Mutating a nanobody against a Pseudomonas toxin domain

The target is a bacterial toxin 44 domain-containing protein from Pseudomonas.

Target sequence: MANPITPPGVSVDENMATAFHKKNVLKAGSAFMYSWFYTQVRNRGPWDYKQISKEYEAFGNFHYGAVGIAAGFSEEVLLRAAGLAQTRAGTDKPEFGRWWGDAPFGDDPVDQYWIKKGISYARFRNY

Starting nanobody, numbered sequentially: QVQLQESGGGLVQPGGSLRLSCAASGTTFDLLGLGWYRQAPGKERELVASIFLFVFTTYAESVEGRFTISRDNVKNTLYLQMNSLKPEDTAMYYCRDIITNSWGQGTQVTVSS

Predicted structure:
Amino acid sequence: MANPITPPGVSVDENMATAFHKKNVLKAGSAFMYSWFYTQVRNRGPWDYKQISKEYEAFGNFHYGAVGIAAGFSEEVLLRAAGLAQTRAGTDKPEFGRWWGDAPFGDDPVDQYWIKKGISYARFRNY
Amino acid sequence: QVQLQESGGGLVQPGGSLRLSCAASGTTFDLLGLGWYRQAPGKERELVASIFLFVFTTYAESVEGRFTISRDNVKNTLYLQMNSLKPEDTAMYYCRDIITNSWGQGTQVTVSS
């Protein structure tokens, strides 16, 4: 399956394995998993790839979805959390809705598309 | 499926207080998106308060400053502290797991002299 342009030296598969290991081998609880995942993907976090170059924005959304599934979060949580993040950033639009409502939960539909592609990738990889 | 059970409703005078509880049980979920909704007779169900990812709260404008949503993560229980109650707060109050779209049965709150 074709993936978006990936930053040099970054492996989505390695990061998925890391997240999976924390959840399933180390048995980390959900509050820890959320806090850890948030620190990785937040603005200016280690996994905020659009900070490297805007050309990696699609990859960043793909990576978020894929690693989020490997970490044990549901698609619904991942899509709604992205909507909340968009709203808090002040880049939402009325037609995007709200995180507790209907899709796209306050997020840009293009971002939602790439998140879903990452989710599908993780599921194909048996996460 | 998560199962949700509300309690704590009742009859209270204007200006009074109530604390609603929603006990969550069942399989699988971390309860990452929870909310209180209410429905007055002849009206649509409306969001009163929500809490997402343990920390991000939202309140309807009509209850902000009077109601407080909180959760006990050990007991898997969601709370709504309702202060300075008004007759227009009279409604059936429902707990919702927004992620799974699961609803409780509701608890009646009646604010009357």

All structures and outcomes here come from comparing computed models, and none is measured.

Problem: Step 1 is L32Y+F56W. Binder L32 touches target V77, and binder F56 lies against target L84 and R88. What do larger aromatics do here?

Solution: Predicted binding is improved, and this becomes the working design. Y32 also reaches target S30 and F73, while W56 adds target Y38 and a hydrogen bond to Y34. The broader coverage probably helps, though neither mutation is tested alone.

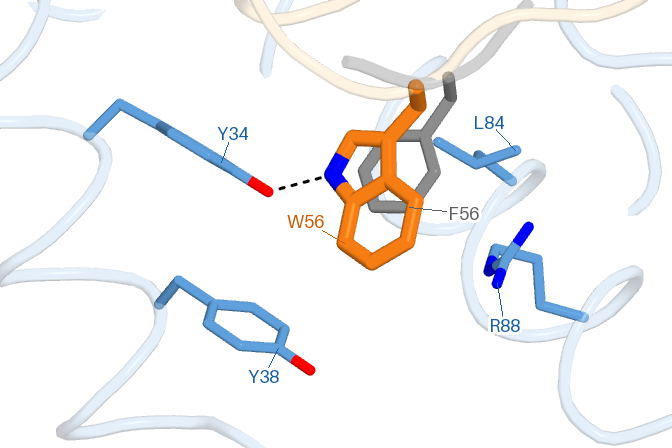
F56W with target Y34, Y38, L84 and R88; the old side chain is gray, the new orange and the target blue. Only one of the repeated predictions is pictured each time, with dashes for its possible hydrogen bonds; the text follows the consensus of the predictions, so the two can differ.

Problem: Step 2 is Y32Q+V55L+R96P. Binder Y32 covers target S30, F73 and V77, binder V55 has no steady partner, and binder R96 hydrogen-bonds to the target's W100 backbone. What happens?

Solution: The variant is a far poorer predicted binder and cannot be placed reliably. Losing the ring could be responsible, as could proline distorting CDR3.

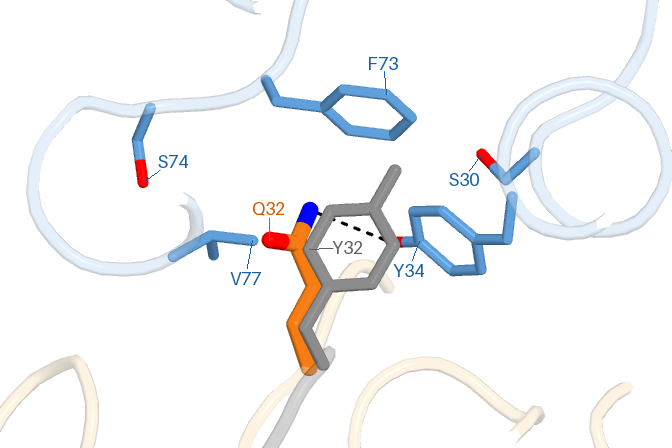
Y32Q with target S30, F73 and V77.

Problem: Step 3 is I99H, at a CDR3 position touching target E76 and V77. How does histidine compare?

Solution: Predicted binding is greatly reduced, with no dependable model of the complex. In this setting, a polar ring may substitute poorly for isoleucine's nonpolar contact.

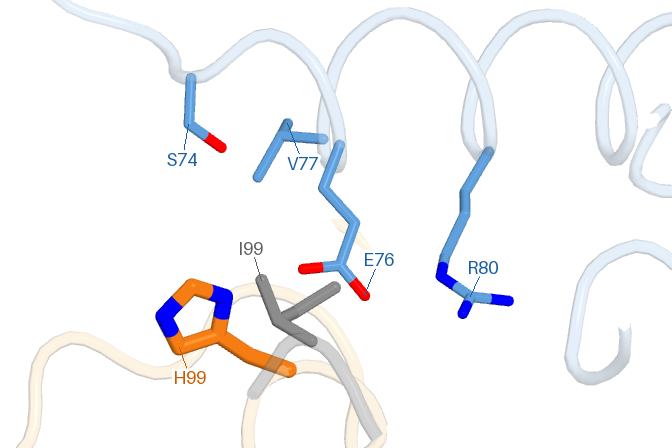
I99H with target S74, E76, V77 and R80.

Problem: Step 4 is F52I+I98W. Binder F52 sits among target R80, A81, L84 and W99, and binder I98 meets target W99 and W100. What does redistributing their bulk do?

Solution: It is expected to hurt badly, and the binding orientation becomes uncertain. Isoleucine may leave a gap, or tryptophan may crowd its neighbors.

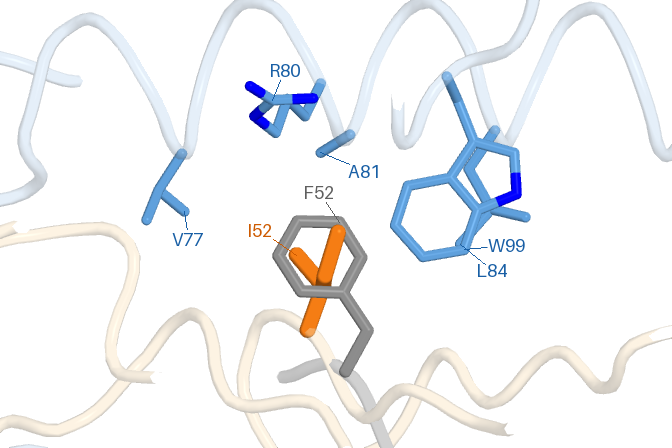
F52I with target R80, A81, L84 and W99.

Problem: Step 5 is F52S alone. How does serine fare where the binder's ring meets target R80, A81, L84 and W99?

Solution: It is predicted to bind far worse, without a settled position. A small polar group probably cannot replace the ring's broad hydrophobic contact.

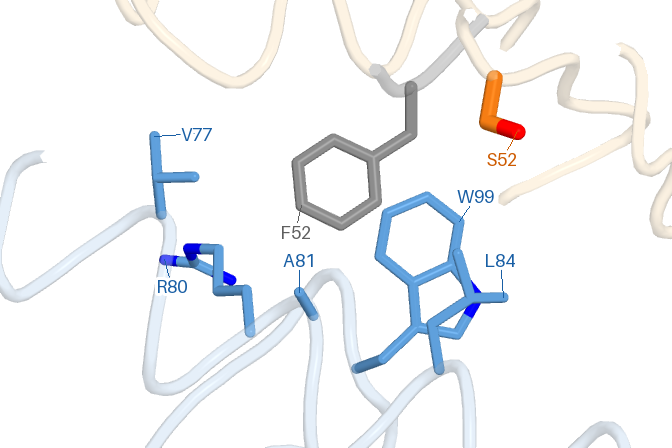
F52S with target R80, A81, L84 and W99.

Problem: Step 6 is S50D+F54E+I99L. Binder S50 touches target W99, binder F54 touches target S30, A31 and Y34, and binder I99 touches target E76 and V77. What follows?

Solution: This is expected to be a much weaker binder, and no convincing complex forms. Two acids against largely nonpolar surfaces are plausible culprits, since charges resist leaving water.

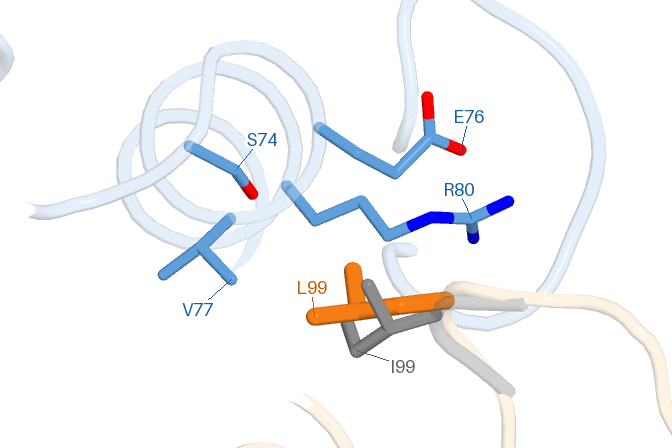
I99L, laid onto the earlier pose, with target E76 and V77.

Problem: Step 7 is S50A, removing a hydroxyl from a binder residue that touches target W99. Does it matter?

Solution: It is expected to help, and A50 joins the working design. Its partner is unchanged, which suggests that the tryptophan prefers a nonpolar neighbor.

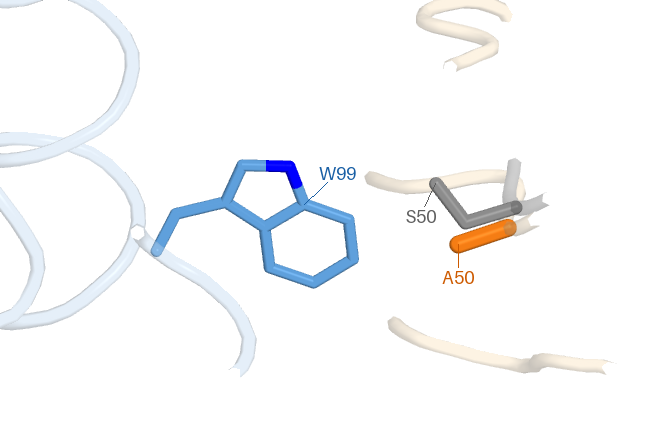
S50A with target W99.

Problem: Step 8 is L53A+I98G+I99K. Binder L53 meets target Y34, binder I98 meets target R80, W99 and W100, and binder I99 meets target E76 and V77. What is the effect?

Solution: Predicted binding is sharply reduced, leaving no trustworthy pose. Losing three branched hydrophobic side chains probably outweighs any attraction between lysine and target E76.

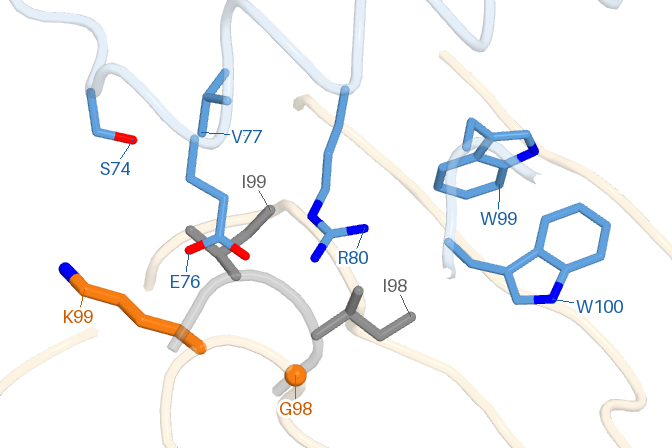
I98G+I99K with target E76, V77, R80, W99 and W100.

Problem: Step 9 is T58A. Binder T58 rests against target W100. What does trimming it do?

Solution: The variant is a poorer predicted binder and is set aside. A58 still touches target W100, so the contacts do not explain the loss.

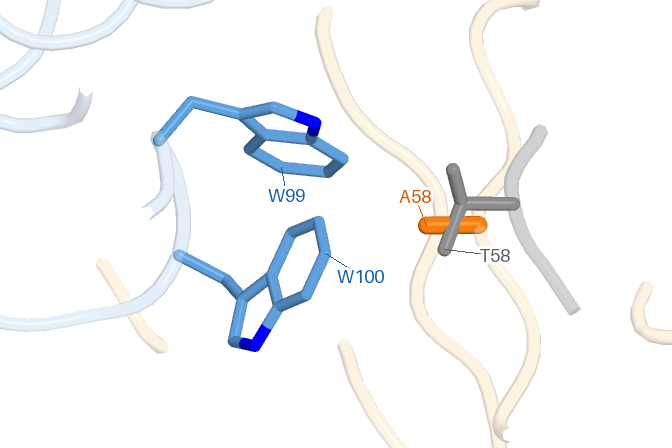
T58A with target W99 and W100.

Problem: Step 10 is W56H+T58A+I99H. Binder W56 hydrogen-bonds to target Y34 and touches L84 and R88. Binder T58 meets target W100, and binder I99 meets target E76 and V77. How does the combination fare?

Solution: It is predicted to bind better and is carried forward, although two of its mutations hurt separately. H56 keeps target L84 and R88, loses the Y34 bond and, like binder A58, gains target W99. Binder H99 lies against target F73, S74 and V77 and hydrogen-bonds with S74. Elsewhere, binder R96 forms a salt bridge with target E76, binder Y32 bonds to the target's S30 backbone, and binder A50 and I98 leave the target tryptophans. The nanobody seems to settle differently, which may give H99 polar partners it could not use before.

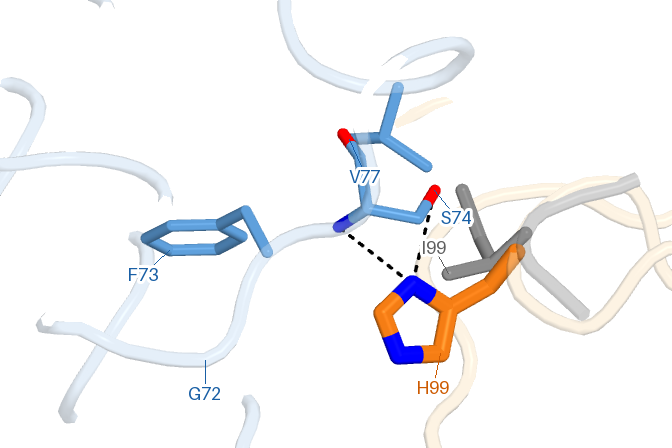
I99H, with the old binder laid onto the new pose, beside target G72, F73, S74 and V77.

Problem: Step 11 is F52I alone. Binder F52 now touches target V77, R80, A81, L84 and W99. How does isoleucine do in this arrangement?

Solution: Predicted binding is greatly reduced. I52 retains only target R80 and W99, and binder Y32 loses its hydrogen bond. Hydrophobicity without the ring's shape appears insufficient.

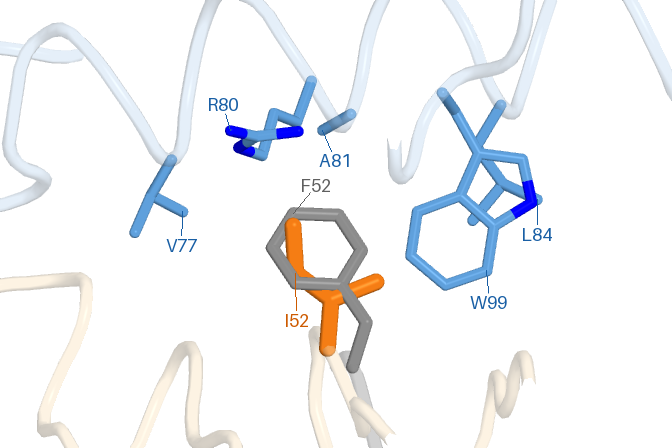
F52I with target V77, R80, A81, L84 and W99.

Problem: Step 12 is F52Y+F54Y. Binder F52 fills that same pocket, and binder F54 covers target S30, A31 and Y34. What do added hydroxyls do?

Solution: They are expected to hurt severely, and the model finds no reliable fit. One may clash or be buried without a partner, but which is unclear.

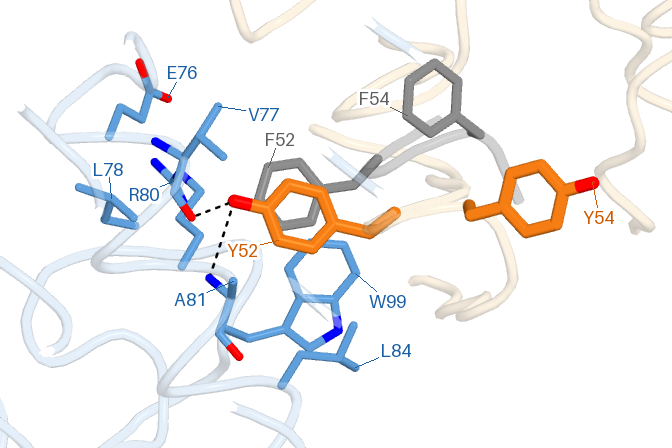
F52Y+F54Y with target V77, R80, A81, L84 and W99.

Problem: Step 13 is F54V, shrinking the binder side chain that covers target S30, A31 and Y34. What results?

Solution: The variant is predicted to bind worse. V54 only grazes target Y34, and a new contact between binder L31 and target A31 apparently cannot compensate for its shorter reach.

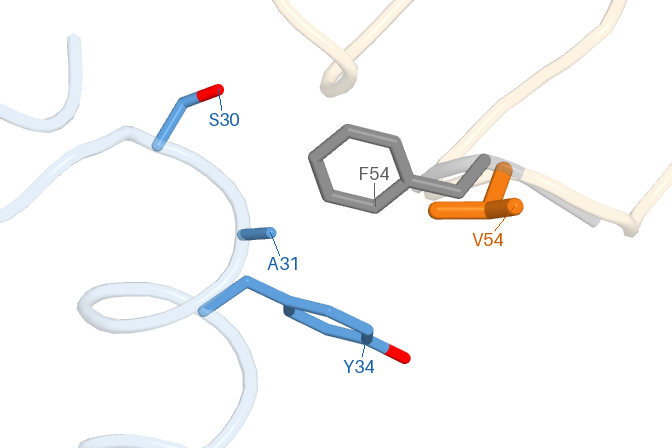
F54V with target S30, A31 and Y34.

Problem: Step 14 is A50M. Binder A50 currently has no consistent target contact. What does lengthening it do?

Solution: Predicted binding is improved, and M50 enters the working design. It reaches target W99 and W100, probably filling empty space with a flexible, nonpolar chain that suits aromatic rings.

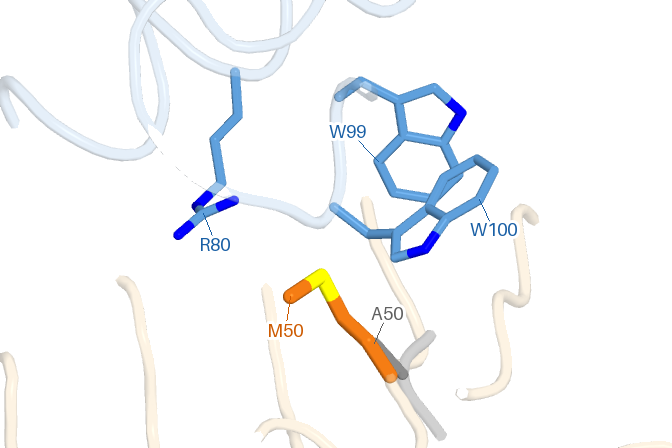
A50M with target R80, W99 and W100.

Problem: Step 15 is H56F+A58T+H99I. Binder H56 touches target L84, R88 and W99, binder A58 touches target W99 and W100, and binder H99 hydrogen-bonds to the target backbone at G72 and S74. How do the starting residues compare?

Solution: They make a far poorer predicted binder. F56 trades target W99 for Y34, T58 keeps both tryptophans, and I99 touches target E76 and V77. The hydrogen bonds from binder H99 and Y32 disappear, which may explain much of the drop.

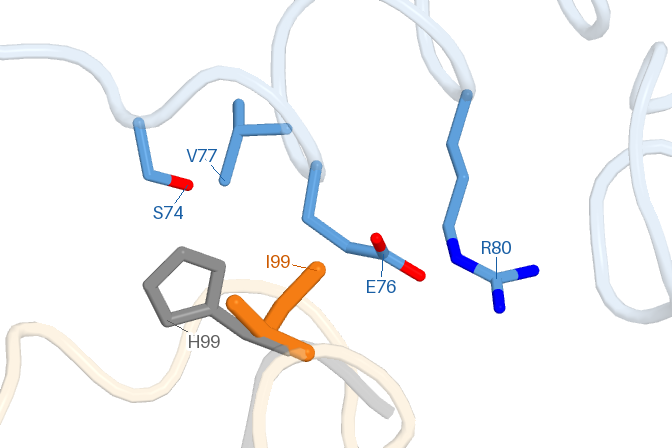
H99I, with the old binder laid onto the new pose, beside target S74, E76 and V77.

Problem: Step 16 is F54L+R96V+H99L. Binder F54 covers target S30, A31 and Y34, binder R96 pairs with target E76, and binder H99 bonds to target G72 and S74. What do aliphatic replacements do?

Solution: A much weaker binder is expected, and its placement is uncertain. These side chains can form neither salt bridges nor hydrogen bonds, a likely cost on top of losing the F54 ring.

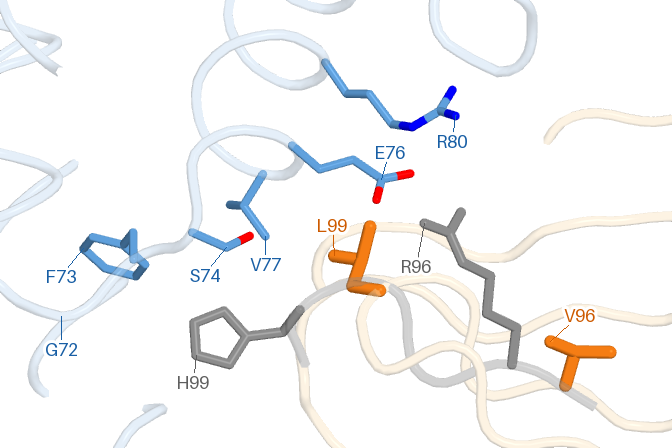
R96V+H99L with target G72, S74, E76 and R80.

Problem: Step 17 is M50R+F52W+F54L. Binder M50 meets target W99 and W100, binder F52 occupies the pocket around target A81, and binder F54 covers target S30, A31 and Y34. What is the result?

Solution: The variant is predicted to bind far worse, with no clear docking position. Charge beside the tryptophans, an overfilled pocket or the missing ring at binder position 54 could each contribute.

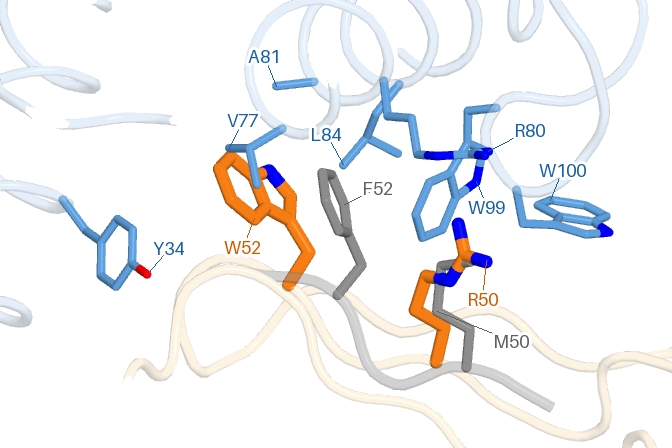
M50R+F52W with target R80, A81, L84, W99 and W100.

The best design is the one from step 14. It carries L32Y+S50M+F56H+T58A+I99H and is predicted to bind far better than the start.

Final sequence: QVQLQESGGGLVQPGGSLRLSCAASGTTFDLYGLGWYRQAPGKERELVAMIFLFVHTAYAESVEGRFTISRDNVKNTLYLQMNSLKPEDTAMYYCRDIHTNSWGQGTQVTVSS

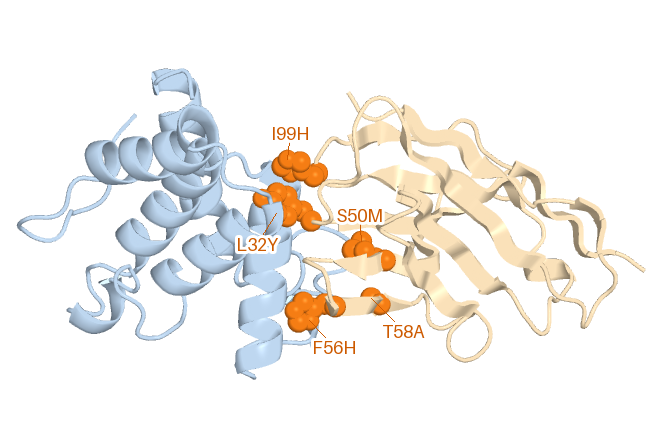
The final complex, with the target pale blue, the binder pale orange and the side chains that differ from the start as orange spheres.

The predictions favor a hydrophobic center in CDR2. Binder position 52 is best served by phenylalanine, set among target V77, R80, A81, L84 and W99. Binder position 54 favors a ring spanning target S30, A31 and Y34, and binder position 50 a nonpolar chain long enough to reach target W99 and W100.

Around that center, they favor specific polar contacts: binder Y32 with the target's S30 backbone, binder R96 with target E76, and binder H99 with the target loop from G72 to S74. The evidence for these comes from combined mutations, and H99 is favored only in the company of binder H56 and A58, so those three are best kept together.

The models argue most directly against shrinking binder F52 or F54. Less certainly, because the mutations came in groups, they also disfavor enlarging binder F52, placing charges at binder positions 50 and 54, and removing binder R96.